# Nanobody mutations against an oxidoreductase beta subunit

The target is the gammaproteobacterial beta subunit of pyruvate:ferredoxin oxidoreductase and related 2-oxoacid:ferredoxin oxidoreductases, or possibly one domain of it.

Target: MILNVHAGEQTYSIDVPEHLLDEAEEFFSRMDEDMSRGYQMSRTWVDNPDVYMRCQIVADKLLTALESHNESLGVMMSAYLLKRMPGIRTVHLNLEGDMTEHDFDLA

Starting nanobody, numbered sequentially: QVQLVESGGGMVQPGGSLRLSCAASGFYLDLFDNSWVRRAPGKGPEWVSTIKRIDGSTSYADSVKGRFTISRDNAKNTLYLQMNSLKPEDTALYYCATRIRINGEKKDHWGQGTQVTVSS

A model of the two together, with the target as the first chain:
Amino acid sequence: MILNVHAGEQTYSIDVPEHLLDEAEEFFSRMDEDMSRGYQMSRTWVDNPDVYMRCQIVADKLLTALESHNESLGVMMSAYLLKRMPGIRTVHLNLEGDMTEHDFDLA
Amino acid sequence: QVQLVESGGGMVQPGGSLRLSCAASGFYLDLFDNSWVRRAPGKGPEWVSTIKRIDGSTSYADSVKGRFTISRDNAKNTLYLQMNSLKPEDTALYYCATRIRINGEKKDHWGQGTQVTVSS
């Protein structure tokens, strides 16, 4: 499966093995549980991020993975987005330090 | 493919009730704010109601407040509009709407609508 990543003027494609979406479900559920205890989203503490906010948090981790050239983390974060947001084609990353401005393009 | 399909319209007498449904496919409704909009004959679109993603809070146009109820069943991926105490002025084509980004463009995505006719 392909997730497109839009960061400023740059566009990347991340190829995610389709089997990973099901195989990593326990890991995704643990991430969801961890975020449900509260998360600092930029300047705002959010007590229980909803699915959309969790996707923004994970998109920010994807940005970090891209910046640090961590391919395995990038693939795993992309798999989360593909699993939790069906129909997603593209993640639009905010590069100005505000994860609440990350947004998503549907198919 | 992102799709919205409205249903449940029909003809009713004044004072009657109808429940409209909007089935979504290709995406989850609860990832976005969802709205009902109506278009009466010879008039432009009129906002009716919204249910917000963040807290599930609801809002209504003054003309329908107290008579209409918006709700969402996330397990069925379906938006509803319960319409009570219907009046002739409620006659319109009713659409569900969600503002989503498709191919880089944020726009209101609409179904084909379902017709509601209130007449004696």
């Amino acid at each position: 499966m392909i997730l497109n990543v839009h960061a400023g003027e740059q566009t990347y494609s991340i190829d995610v093995p389709e089997h990973l979406l099901d195989e990593a479900e326990e890991f995704f559920s643990r991430m969801d549980e961890d975020m449900s205890r509260g998360y600092q989203m930029s300047r705002t503490w959010v007590d229980n991020p909803d699915v959309y906010m969790r996707c923004q948090i994970v998109a920010d981790k994807l940005l970090t993975a891209l910046e640090s050239h961590n391919e395995s983390l990038g693939v795993m974060m992309s798999a989360y987005l593909l699993k939790r947001m069906p129909g997603i084609r593209t993640v639009h990353l905010n590069l100005e330090g505000d994860m609440t401005e990350h947004d998503f393009d549907l198919a | 493919q992102v799709q919205l399909v409205e249903s449940g319209g029909g003809m009713v007498q004044p004072g009657g009730s109808l429940r409209l449904s909007c089935a979504a496919s290709g995406f989850y409704l609860d990832l976005f704010d969802n709205s009902w909009v109506r278009r009466a004959p010879g008039k432009g679109p009129e906002w009716v109601s919204t249910i917000k993603r963040i807290d599930g809070s609801t809002s209504y146009a003054d003309s329908v407040k107290g008579r209409f109820t918006i709700s969402r069943d996330n397990a069925k991926n379906t938006l509803y509009l319960q319409m009570n105490s219907l009046k002739p002025e409620d006659t319109a084509l009713y659409y569900c709407a969600t503002r989503i980004r498709i191919n880089g463009e944020k726009k209101d995505h609409w179904g084909q609508g379902t017709q509601v006719t209130v007449s004696s």

All structures and binding outcomes here come from computation, not measurement.

## Design 1: Gly26Thr, Tyr28Trp, Gly104Arg

How does the starting nanobody fare with threonine in place of Gly26, tryptophan in place of Tyr28 and arginine in place of Gly104?

Result: The modelled interaction gets weaker, so the start remains the incumbent. Originally, CDR1's Gly26 and Tyr28 lie by target Pro86, and CDR3's Gly104 backbone hydrogen-bonds to target Asp105. Larger residues may crowd these sites, but the mutant cannot be placed reliably.

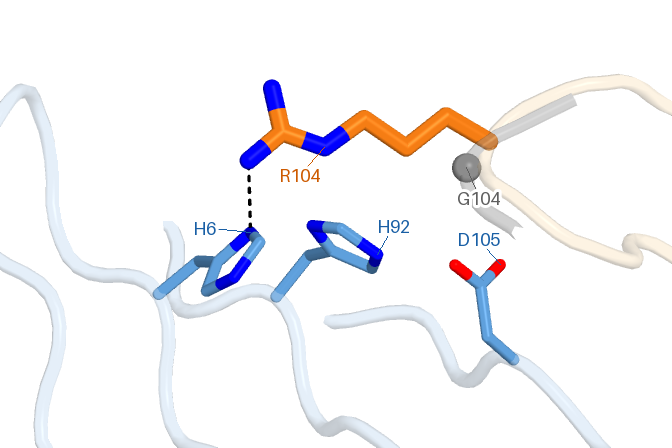
Arginine (orange) in place of Gly104 (gray), with target His6, His92 and Asp105 (blue). Only one of the repeated predictions is pictured each time, with dashes for its possible hydrogen bonds; the text follows the consensus of the predictions, so the two can differ.

## Design 2: Ile102Thr

What does threonine in place of Ile102 do in CDR3?

Result: Expected affinity is essentially unchanged, and the incumbent stays. A backbone hydrogen bond to target Asp105 gives way to glancing contact, suggesting that this bond is dispensable.

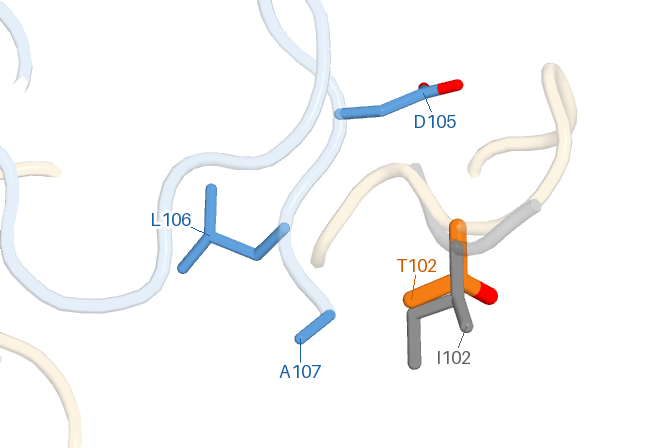
Threonine in place of Ile102, with target Asp105, Leu106 and Ala107.

## Design 3: Phe32Ile, Arg101Met, Asn103Asp

What about isoleucine in place of Phe32, methionine in place of Arg101 and aspartate in place of Asn103?

Result: The trio is predicted to impair binding, leaving no dependable complex. Methionine cannot keep Arg101's salt bridge to target Asp103, aspartate may repel target Asp105, and isoleucine may fit target Leu106 less well.

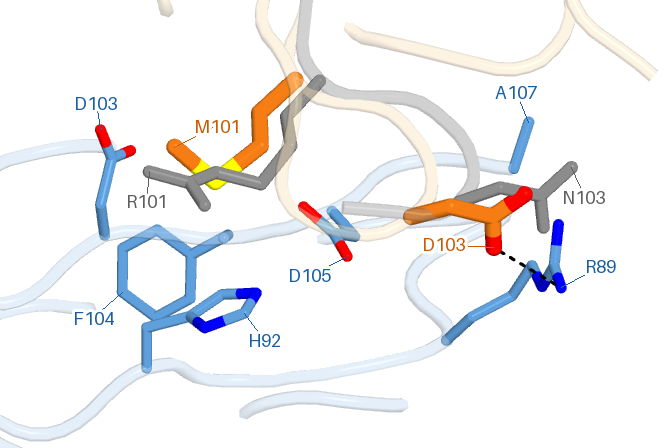
Methionine and aspartate at binder positions 101 and 103, with target His92, Asp103 and Asp105.

## Design 4: Tyr28Ala, Leu31Phe, Lys52Ser

What follows from alanine in place of Tyr28, phenylalanine in place of Leu31 and serine in place of Lys52?

Result: Predicted binding holds about level, and nothing is carried forward. Ala28 still meets target Pro86, Phe31 adds target Cys55 and Arg84, and position 52 remains without lasting contact. Arg101 gains a salt bridge to target Asp105, perhaps offset by lost backbone bonds to that residue.

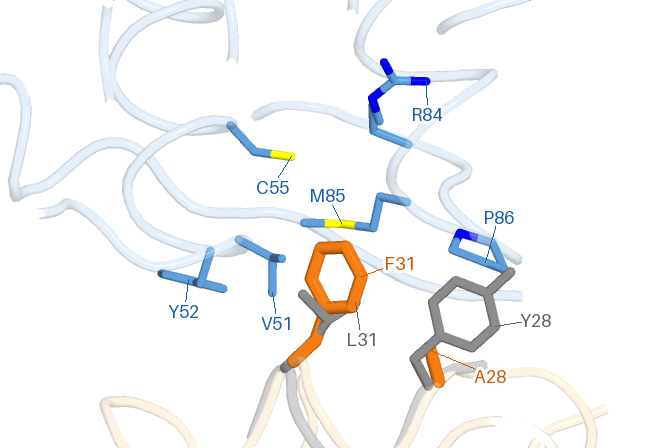
Phenylalanine and alanine at binder positions 31 and 28, with target Cys55, Arg84 and Pro86.

## Design 5: Arg101Tyr

How does CDR3 take tyrosine in place of Arg101?

Result: This mutation is expected to reduce affinity, and the binder's placement becomes uncertain. Arginine lies against target His92 and Phe104 while pairing with target Asp103, a charge match that tyrosine lacks.

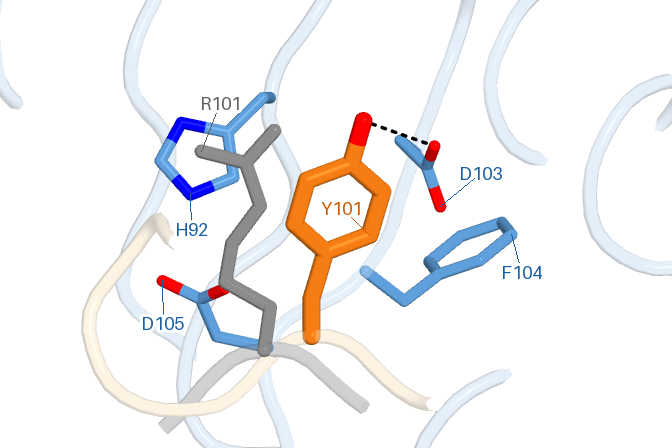
Tyrosine in place of Arg101, with target His92, Asp103 and Phe104.

## Design 6: Leu31Trp, Ile102Thr, Asn103His

What comes of tryptophan in place of Leu31, threonine in place of Ile102 and histidine in place of Asn103?

Result: The modelled interaction gets stronger, making this the incumbent. Trp31 keeps target Met85 and trades target Val51 and Tyr52 for Pro86 and Leu106, nonpolar partners that plausibly suit its broad ring. Thr102 and His103 reach target Ala107, and framework Val2 meets target Leu106, while Tyr28 loosens from target Pro86. No mutation can be credited alone.

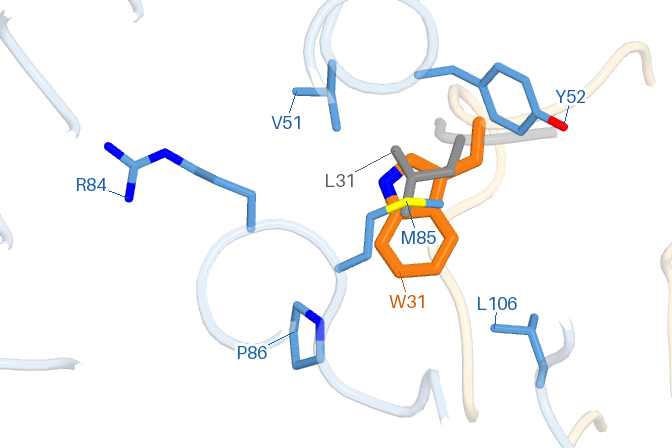
Tryptophan in place of Leu31, with target Met85, Pro86 and Leu106.

## Design 7: Ile100Val

What does valine in place of Ile100 do?

Result: Expected affinity falls sharply, and no trustworthy complex emerges. CDR3's Ile100 rests on target Leu106, and valine, one carbon smaller, may leave that hydrophobic contact underfilled.

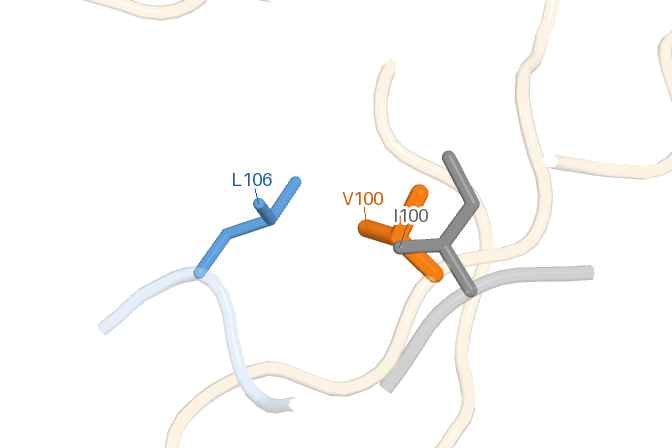
Valine in place of Ile100, with target Leu106.

## Design 8: Trp31Tyr, Ile54Lys, Arg101Lys

What about tyrosine in place of Trp31 and lysine in place of both Ile54 and Arg101?

Result: Together they are predicted to impair binding. Lys54 still touches target Met53, and Lys101 preserves the salt bridge. Tyr31 hydrogen-bonds to target Arg84's backbone but leaves target Pro86 and Leu106. Phe27's contact with target Leu106 and CDR3's with target Ala107 also vanish, so lost packing may be responsible.

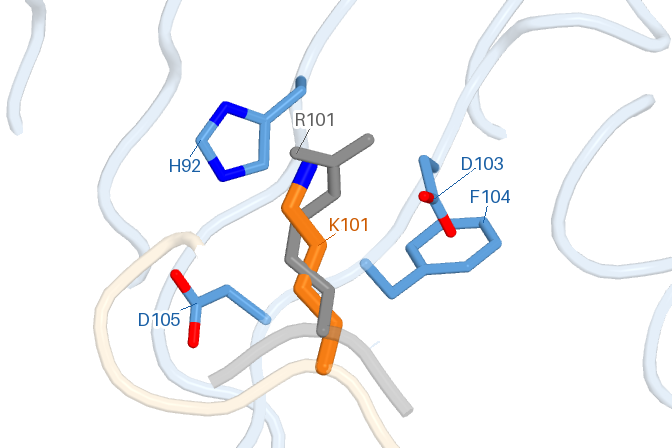
Lysine in place of Arg101, with target His92, Asp103 and Asp105.

## Design 9: Tyr28Phe, Arg53Gly, Lys106Leu

What happens with phenylalanine in place of Tyr28, glycine in place of Arg53 and leucine in place of Lys106?

Result: The modelled interaction gets much weaker, with no reliable arrangement. Tyr28 only grazes target Pro86, so the likelier cause is removing the salt bridges from CDR2's Arg53 to target Asp50 and CDR3's Lys106 to target Asp103.

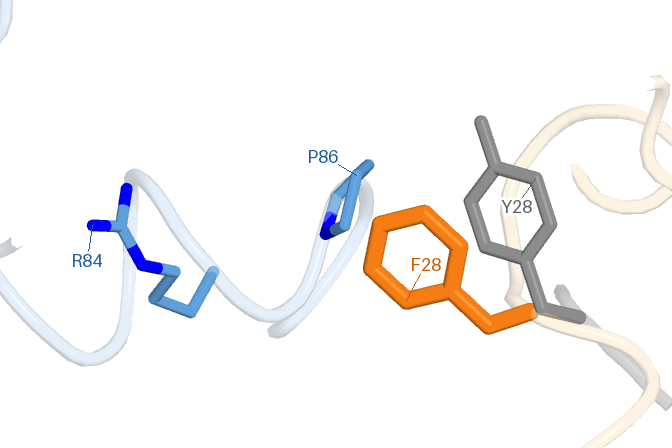
Phenylalanine in place of Tyr28, with target Arg84 and Pro86.

## Design 10: Arg53Tyr, Ile100Val, Lys106Leu

How do tyrosine in place of Arg53, valine in place of Ile100 and leucine in place of Lys106 fare?

Result: They are expected to reduce affinity greatly, and the binding geometry is unresolved. The same charges disappear, although valine alone could account for the drop.

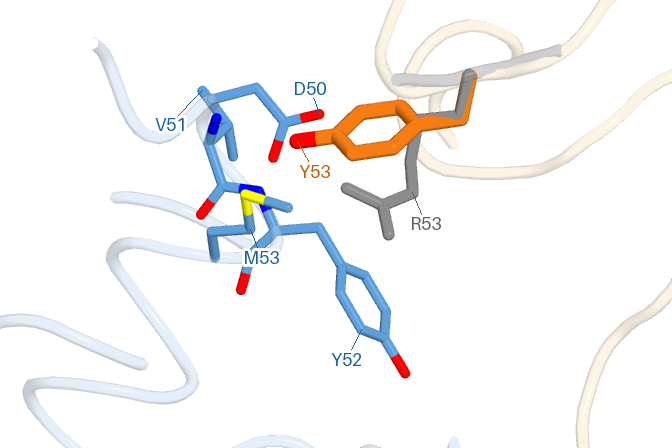
Tyrosine in place of Arg53, overlaid on the incumbent's pose, with target Asp50 and Tyr52.

## Design 11: Arg53Lys, Ile100Leu, Lys106Pro

And lysine in place of Arg53, leucine in place of Ile100 and proline in place of Lys106?

Result: Predicted binding suffers severely, without a dependable structure. Proline cannot pair with target Asp103 and may distort CDR3, while lysine may not reproduce arginine's fit against target Asp50 and Tyr52.

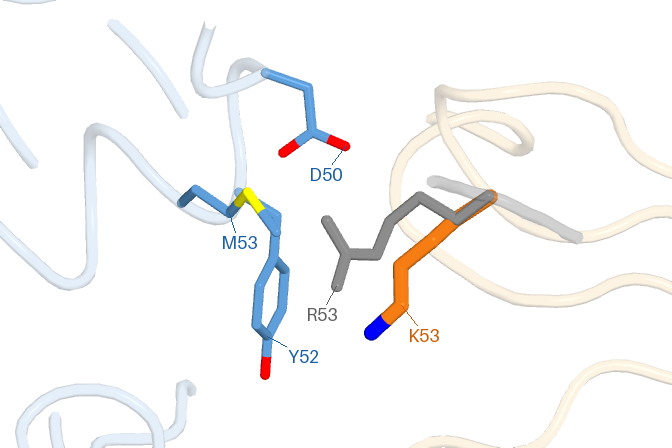
Lysine in place of Arg53, overlaid on the incumbent's pose, with target Asp50 and Tyr52.

## Design 12: Arg101Tyr

What does tyrosine in place of Arg101 do in the current incumbent?

Result: The modelled interaction gets far weaker, and placement is again uncertain. Two backgrounds now suggest that arginine's pairing with target Asp103 matters.

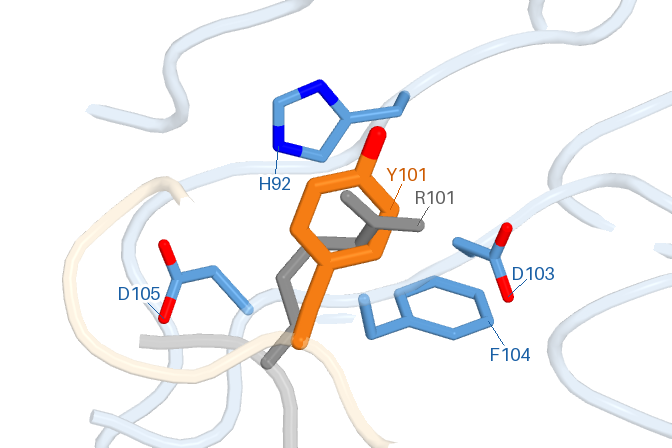
Tyrosine in place of Arg101, with target His92, Asp103 and Asp105.

## Design 13: Tyr28Asp

How does CDR1 take aspartate in place of Tyr28?

Result: The mutation is predicted to improve binding and joins the incumbent. Tyrosine merely brushes target Pro86 and aspartate has no consistent partner, so contacts do not explain the gain.

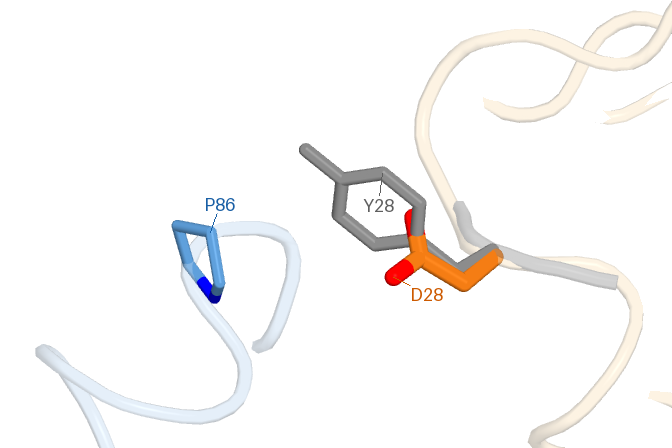
Aspartate in place of Tyr28, with target Pro86.

## Design 14: Arg53Lys, Arg101Lys, Thr102Leu

What follows from lysine in place of both Arg53 and Arg101, and leucine in place of Thr102?

Result: Expected affinity drops steeply, leaving no credible complex. Lysine keeps the charge but lacks arginine's flat, hydrogen-bonding tip, which may matter at target Asp50 and Asp103. Leucine could also crowd target Ala107.

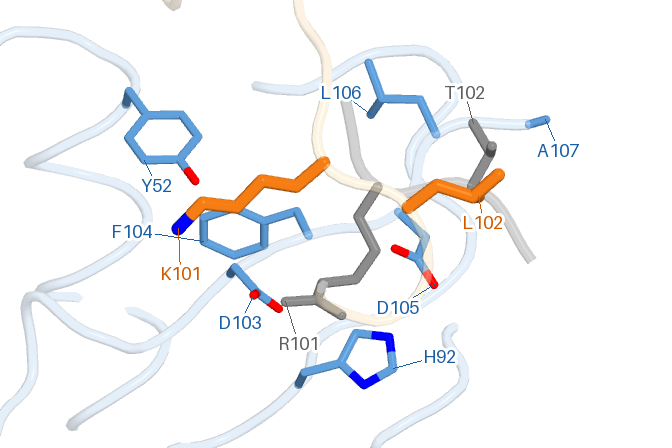
Lysine and leucine at binder positions 101 and 102, with target Asp103 and Ala107.

## Design 15: Asp30Ser, Ile54Ser, Ile100Leu

What about serine in place of both Asp30 and Ile54, and leucine in place of Ile100?

Result: The combination is expected to enhance affinity and becomes the incumbent. Leu100 retains contact with target Leu106, Ser54 leaves target Met53 to skim Asp50, and position 30 still lacks a steady partner. New packing of Phe32, Arg53 and Arg101 against target Tyr52, Asp50 and Asp103, respectively, may explain the joint gain.

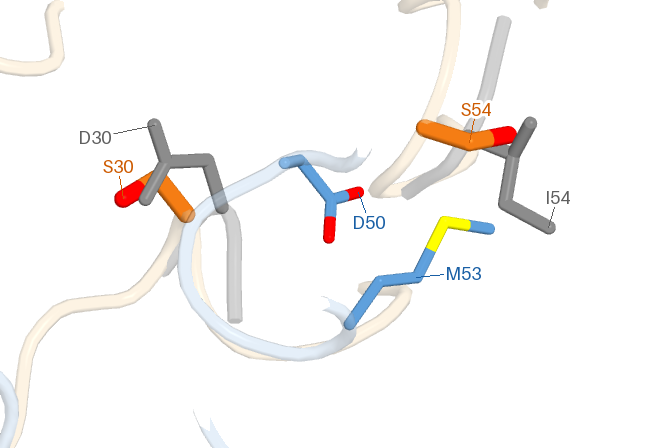
Serine in place of Ile54 and Asp30, with target Asp50 and Met53.

## Design 16: Trp31Val, Ser54Ile, Gly104Met

What happens with valine in place of Trp31, isoleucine in place of Ser54 and methionine in place of Gly104?

Result: These are predicted to impair binding substantially. The binder shifts, Val31 swaps target Pro86 for Val51, and Ile54 regains target Met53. Met104 touches target Asp103 instead of bonding to Asp105, and Arg101 loses its salt bridge, possibly through crowding.

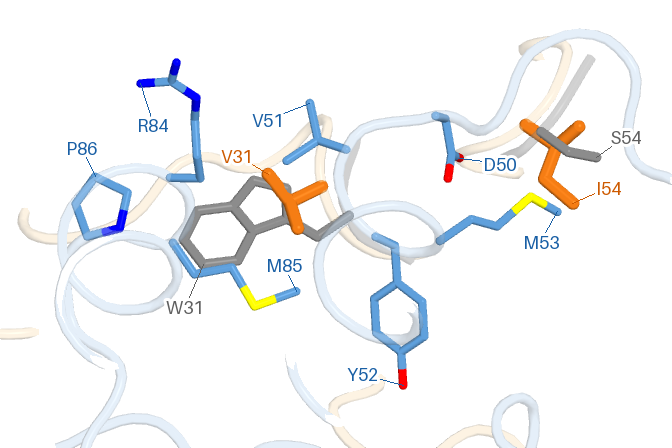
Valine and isoleucine at binder positions 31 and 54, with target Val51, Met53 and Met85.

## What does this target want from a binder?

Design 15 is best overall, with far stronger predicted binding than the start. It carries Asp28, Ser30, Trp31, Ser54, Leu100, Thr102 and His103.

Final sequence: QVQLVESGGGMVQPGGSLRLSCAASGFDLSWFDNSWVRRAPGKGPEWVSTIKRSDGSTSYADSVKGRFTISRDNAKNTLYLQMNSLKPEDTALYYCATRLRTHGEKKDHWGQGTQVTVSS

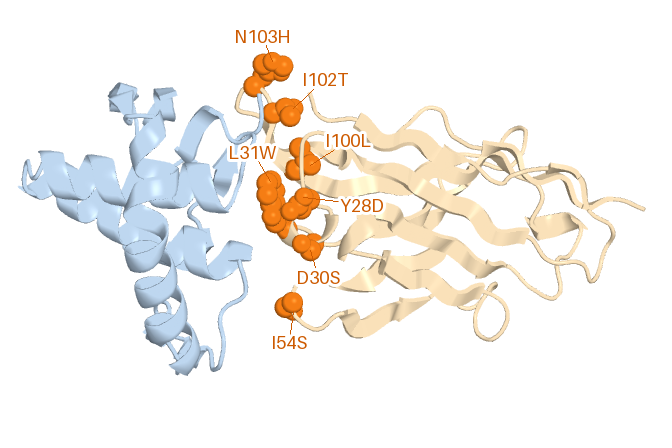
The final complex, with the target pale blue, the binder pale orange and mutated side chains as orange spheres.

The predictions favor positive side chains facing the target's aspartates: Arg53 for target Asp50, and Arg101 and Lys106 for target Asp103. They also favor hydrophobic cover of target Leu106 by binder Val2, Phe27, Phe32 and leucine or isoleucine at 100, with Trp31 against target Met85 and Pro86. CDR3's backbone hydrogen-bonds to target Asp105 and Leu106, while its Thr102 and His103 meet target Ala107.

In the binder, they disfavor valine at 100 and tyrosine at 101. Replacing Arg53 or Lys106, or enlarging Gly104, also looks risky, though that evidence comes only from combined mutations.